Designing a nanobody against the flagellar protein FliT

The site on FliT from Aeromonadaceae poses a problem of mixed chemistry. Its helices present hydrophobic side chains right beside acidic and basic ones, and the binder, here a nanobody, has to accommodate both. All the structures and effects on binding described here are computed, not measured in a laboratory.

Target sequence: MPSHQTENATTQEDIIASYQSLLASSIRMLHKAQDEDWVSLIDEESSYVAQVERLTRLESGIVLEPAQVVRKAELLAQILVQDREIRERLAQRKAELSRLIGQSQRQRQLNRAYSSSSNTP

Starting nanobody: QVQLQESGGGLVQAGGSLRLSCAASAAISSFDLTGWYRQAPGKERAAAAAAILSDFTVAADSVKGRFTISRDNAKNTVYLQMNSLKPEDTAVYYCAAGYFEFGLTRYWGQGTQVTVSS

Residues are numbered sequentially along each chain, not by an antibody scheme. Each step makes one edit to the template, the best binder so far, and is judged against it.

How would you characterise the impact of F to W at position 100, in the CDR3 loop, on the bound state?

Prediction: The bound state is about as stable as before. F100 lies against target E45 and L90. The larger W also reaches target L41, I42 and I86, but backbone hydrogen bonds involving target R87 and I42 disappear as one to D83 forms. Gains and losses may cancel, and the template keeps F.

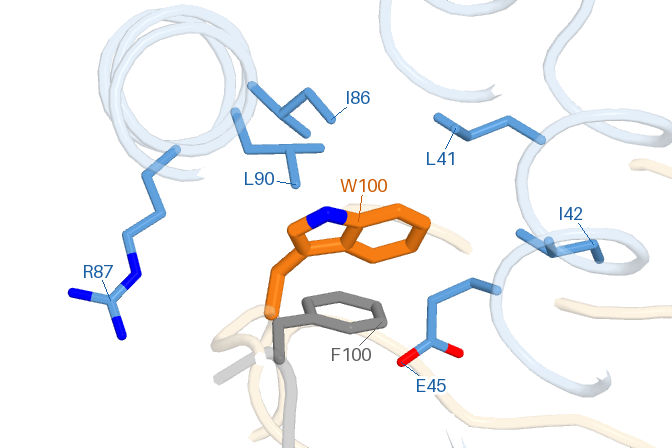
F to W at position 100, with the old side chain gray, the new one orange, and target residues including I42, E45 and L90 blue. In every panel, a dashed line is a polar contact in that particular model; the text follows the consensus of the predictions, so the two can differ.

Does Y to F at position 99, in CDR3, strengthen binding?

Prediction: Yes, it strengthens binding, and F99 enters the template. The edit removes a hydroxyl group. Either ring only grazes target E45, so the contacts do not explain the gain.

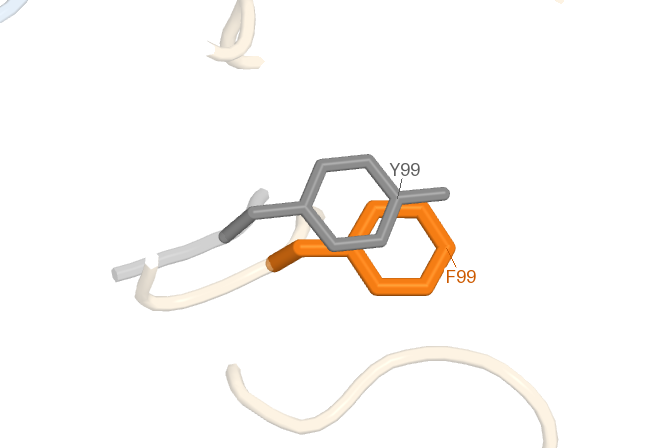
Y to F at position 99, with no target residue close enough to draw.

What would you expect L to A at position 104, in CDR3, to do to binding, if anything?

Prediction: Probably strengthen it, so A104 is carried forward. Both side chains make only glancing contact with target V49. The bulk of L seems dispensable, but the contacts give no reason why trimming it helps.

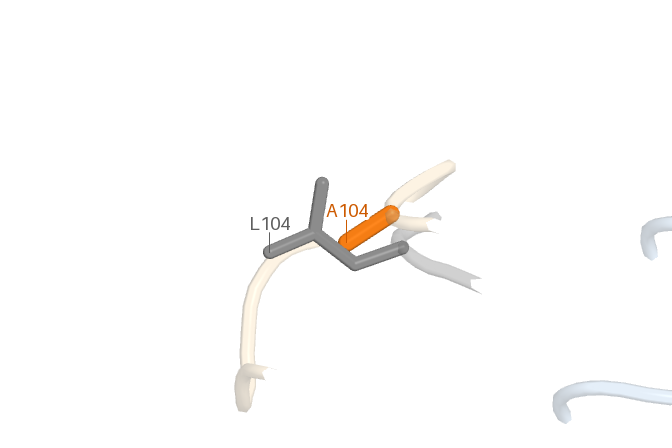
L to A at position 104, with no target residue near enough to show.

How does F to E at position 100 affect the bound state?

Prediction: The bound state is destabilised, and F stays. E keeps the contact with target L90 and makes a backbone hydrogen bond to R87, but no longer rests on E45. An acid is plausibly a poor substitute for a ring between a leucine and another acid.

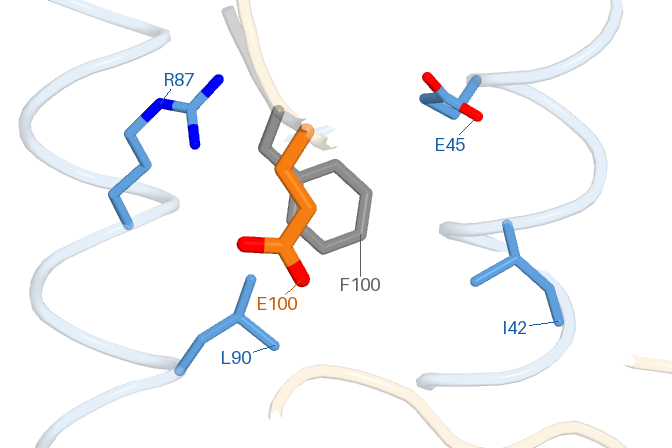
F to E at position 100, with target I42, E45, R87 and L90.

Does F to Y at position 56, in CDR2, strengthen binding?

Prediction: No, binding gets much weaker, and the edit is dropped. F56 nestles among target W38, L90, R93 and L97. Y loses L90, although binder L53 and F100 pick up contacts elsewhere. The added hydroxyl may keep the ring from seating in this largely nonpolar patch.

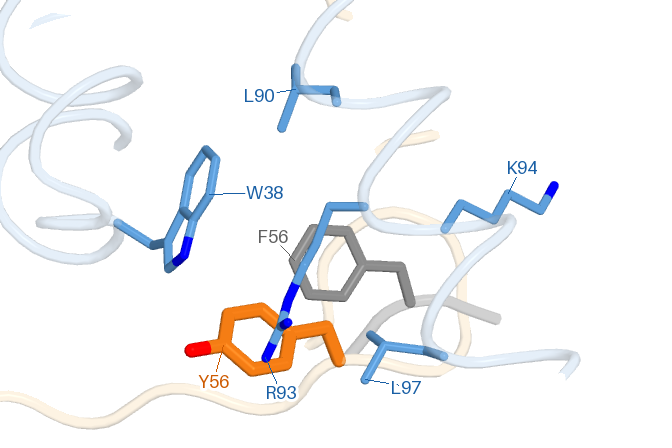
F to Y at position 56, with target W38, L90, R93 and L97.

What would you expect from V to I at position 58, in CDR2?

Prediction: Probably little change in binding, so the template keeps V. Both residues cover target W38 and V39, and I extends to I42. There seems to be room for another carbon, but no clear reward for it.

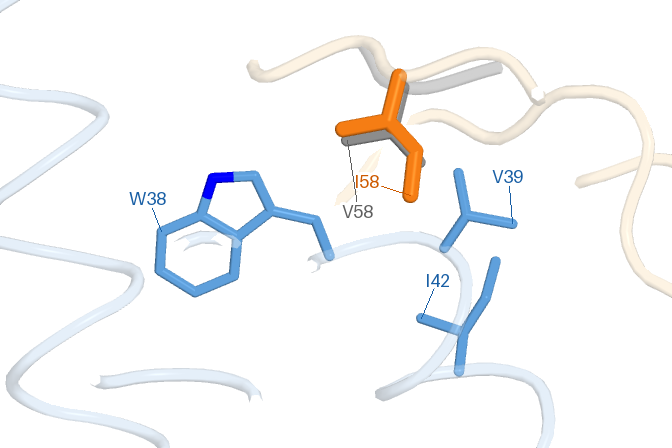
V to I at position 58, with target W38, V39 and I42.

What is the impact of I to S at position 52, in CDR2, on the bound state?

Prediction: The bound state is greatly destabilised, and S is not kept. Binder I52 spans target I42 and L90, whereas the S variant cannot be placed on the target with confidence. A small polar side chain presumably leaves that hydrophobic space unfilled.

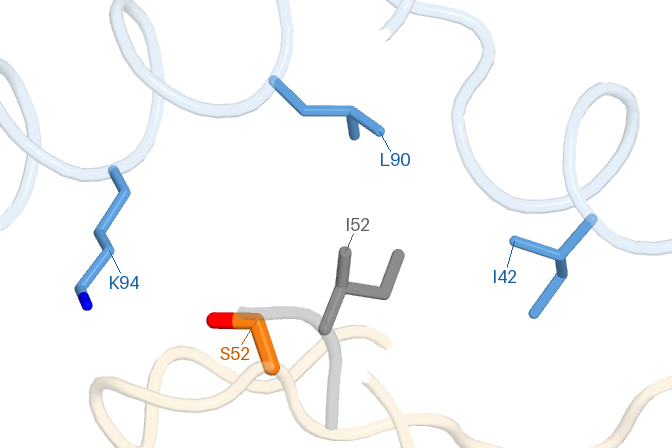
I to S at position 52, laid onto the earlier design's pose, with target I42, L90 and K94.

Does L to Y at position 53, in CDR2, make binding stronger?

Prediction: No, binding gets weaker, and L remains. Binder L53 touches target L90 and A91 and forms a backbone hydrogen bond to K94. Y retains only L90, and new contacts elsewhere do not make up the difference. The bulkier ring may push the loop off this helix.

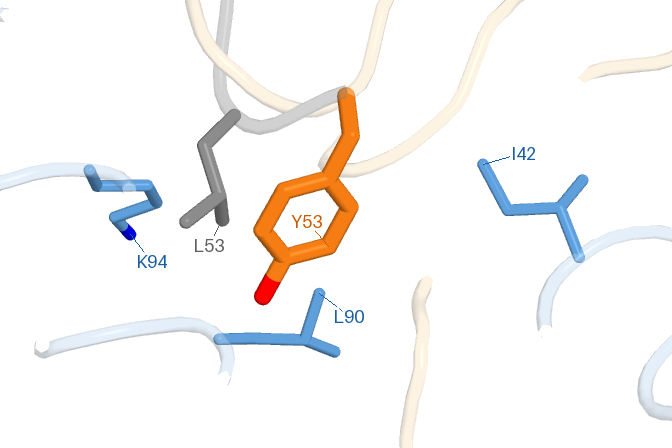
L to Y at position 53, with the old binder laid onto the new pose beside target I42, L90 and K94.

What might F to I at position 56 do to binding?

Prediction: Probably weaken it a great deal, so F stays. I still meets target R93 and L97 but loses W38 and L90. Hydrophobicity alone appears insufficient, as the branched chain lacks the reach and flat face of the ring.

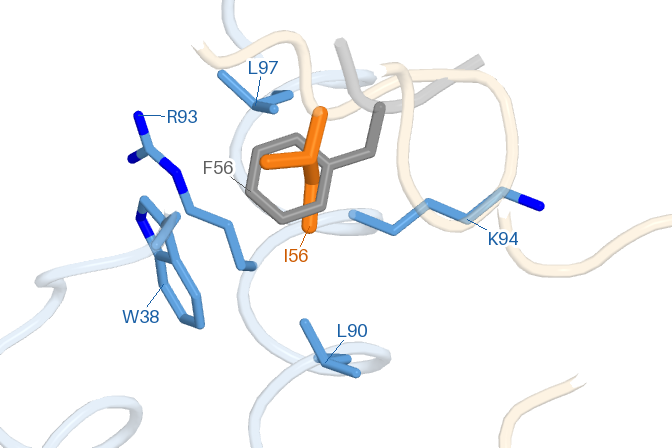
F to I at position 56, with target W38, L90, R93 and L97.

How would you characterise the effect of V to R at position 58 on the bound state?

Prediction: The bound state is strongly destabilised, and the edit is discarded. The model finds no reliable placement for this variant. Target W38 and V39 accept either V or I, so a long, charged side chain is probably a mismatch for their nonpolar surface.

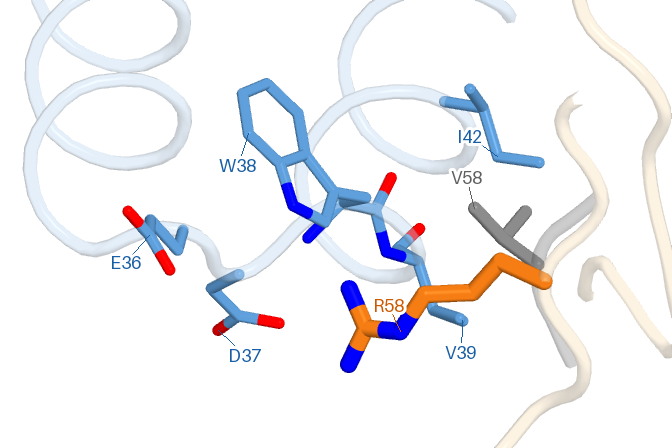
V to R at position 58, laid onto the earlier design's pose, with target residues including W38, V39 and I42.

Does I to L at position 52 strengthen binding?

Prediction: Yes, it strengthens binding, and L52 joins the template. L spans target I42 and L90 just as I does, while binder L53 gains contact with target K94 and framework W108 with target S46. Unlike S, L preserves the hydrophobic bulk, and its different branching may let the binder settle more closely.

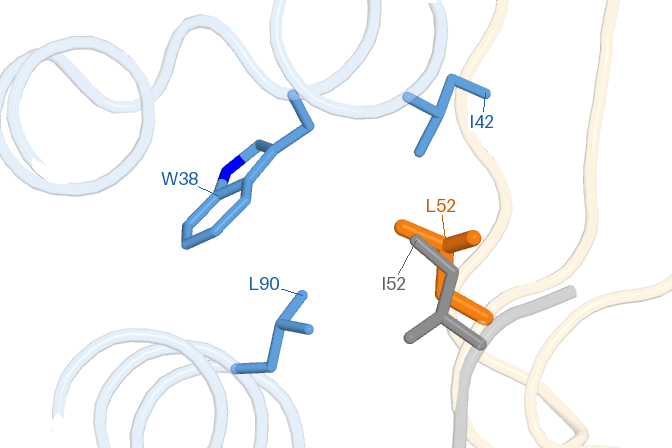
I to L at position 52, with target W38, I42 and L90.

What would you expect F to L at position 102, in CDR3, to do?

Prediction: Probably weaken binding, so F is retained. F102 sits among target Y48, V52, L76, I79 and L80. L gives up V52, L76 and L80 for S26, M29 and D83. Binder D32 also loses its salt bridge to target R87, and binder L33 its contact with I42. The ring may help hold the wider interface in position.

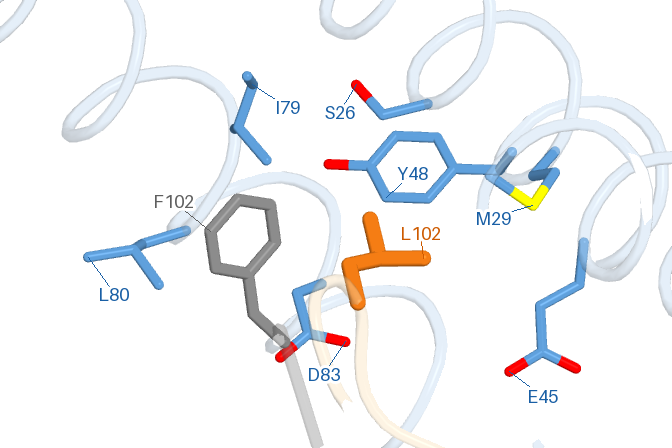
F to L at position 102, with target residues including Y48, I79, L80 and D83.

How does the bound state respond to F to Q at position 56?

Prediction: It is greatly destabilised, and the template is unchanged. With Q, no convincing complex emerges. A flexible, polar amide probably cannot replace the ring against target W38, L90, R93 and L97. Together with Y and I, this suggests a need for both aromatic shape and a nonpolar edge.

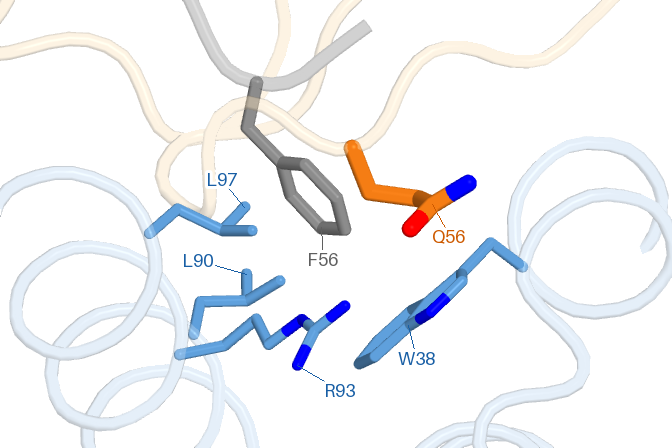
F to Q at position 56, with target W38, L90, R93 and L97.

Does L to P at position 33, in CDR1, strengthen binding?

Prediction: No, binding gets much weaker, and L stays. L33 rests on target I42, whereas P merely brushes E45. Despite new contacts elsewhere, the binder loses the D32 salt bridge, the W108 contact and the hydrogen bond from framework Y37 to the backbone of target I42. Proline restricts the backbone and may distort the loop.

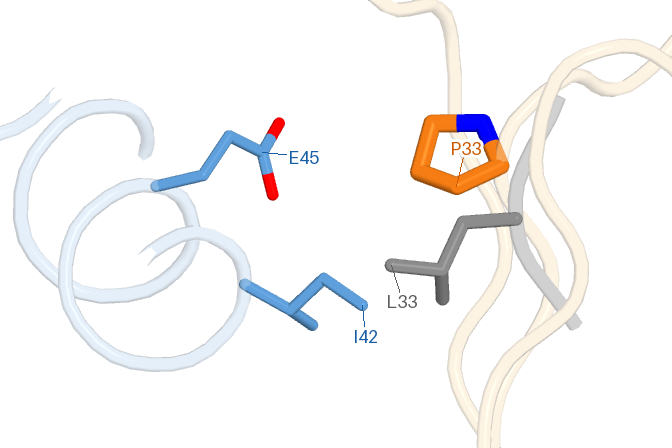
L to P at position 33, with target I42 and E45.

What would you expect F to Y at position 100 to do to binding?

Prediction: Probably weaken it sharply, so F is kept. The ring leaves target E45 and L90 for I86 and R87. Binder L33 and Y37 lose their hold on target I42, and V58 parts from W38. Since the larger W is tolerated, size is an unlikely cause. As with E, a polar oxygen at the tip may be the trouble.

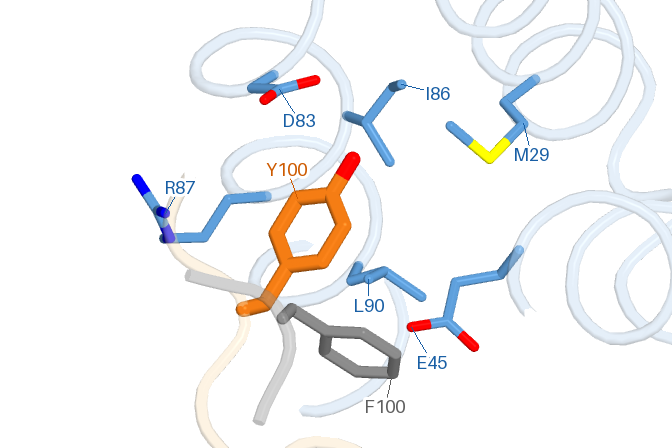
F to Y at position 100, with target residues including E45, I86, R87 and L90.

Does S to G at position 54, in CDR2, strengthen binding?

Prediction: No, binding stays about the same, and the template keeps S. Although S54 hydrogen-bonds to target K94 in the starting design, here both S and G make only marginal contact with it. The side chain apparently contributes little.

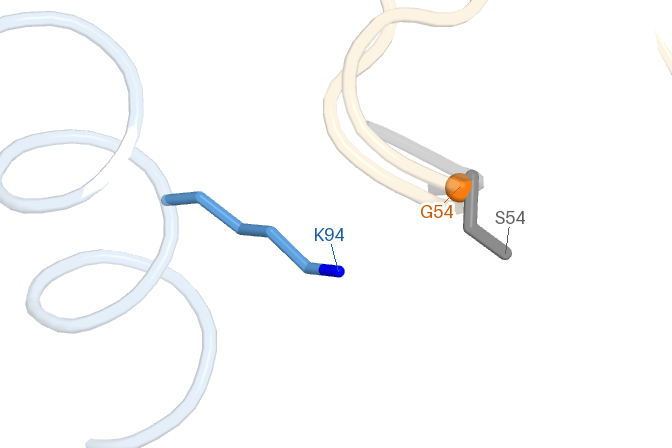
S to G at position 54, with target K94.

The best design overall carries Y to F at position 99, L to A at position 104 and I to L at position 52. It is predicted to bind far better than the starting nanobody, and its interface is modelled with confidence.

Final nanobody: QVQLQESGGGLVQAGGSLRLSCAASAAISSFDLTGWYRQAPGKERAAAAAALLSDFTVAADSVKGRFTISRDNAKNTVYLQMNSLKPEDTAVYYCAAGFFEFGATRYWGQGTQVTVSS

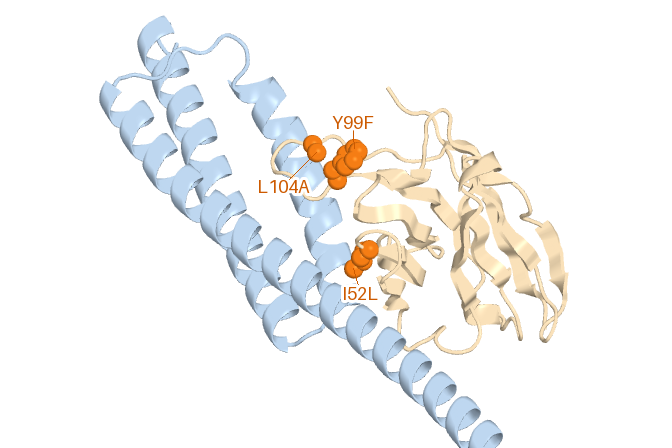
The final complex, with the target pale blue, the binder pale orange and the side chains that differ from the start as orange spheres.

For this target, the predictions favor a closely fitted hydrophobic core. On the binder, that means L at position 52 across target I42 and L90, with L at 33 and 53 covering the same residues. It means F at 56 against target W38, L90, R93 and L97, and V or I at 58 over W38 and V39. In CDR3, they favor F or W at 100 and F at 102, the latter in the patch around target Y48, L76 and L80. At the margin, F at 99 and A at 104 are preferred, for reasons the contacts leave open.

The modelled interface also pairs binder D32 with target R87 and binder R106 with target E45, although no step edits either residue. What the predictions argue against is polarity or charge in the core, even a single hydroxyl on the ring at 56 or 100, along with aliphatic replacements at 56 or 102, Y at 53 and proline at 33.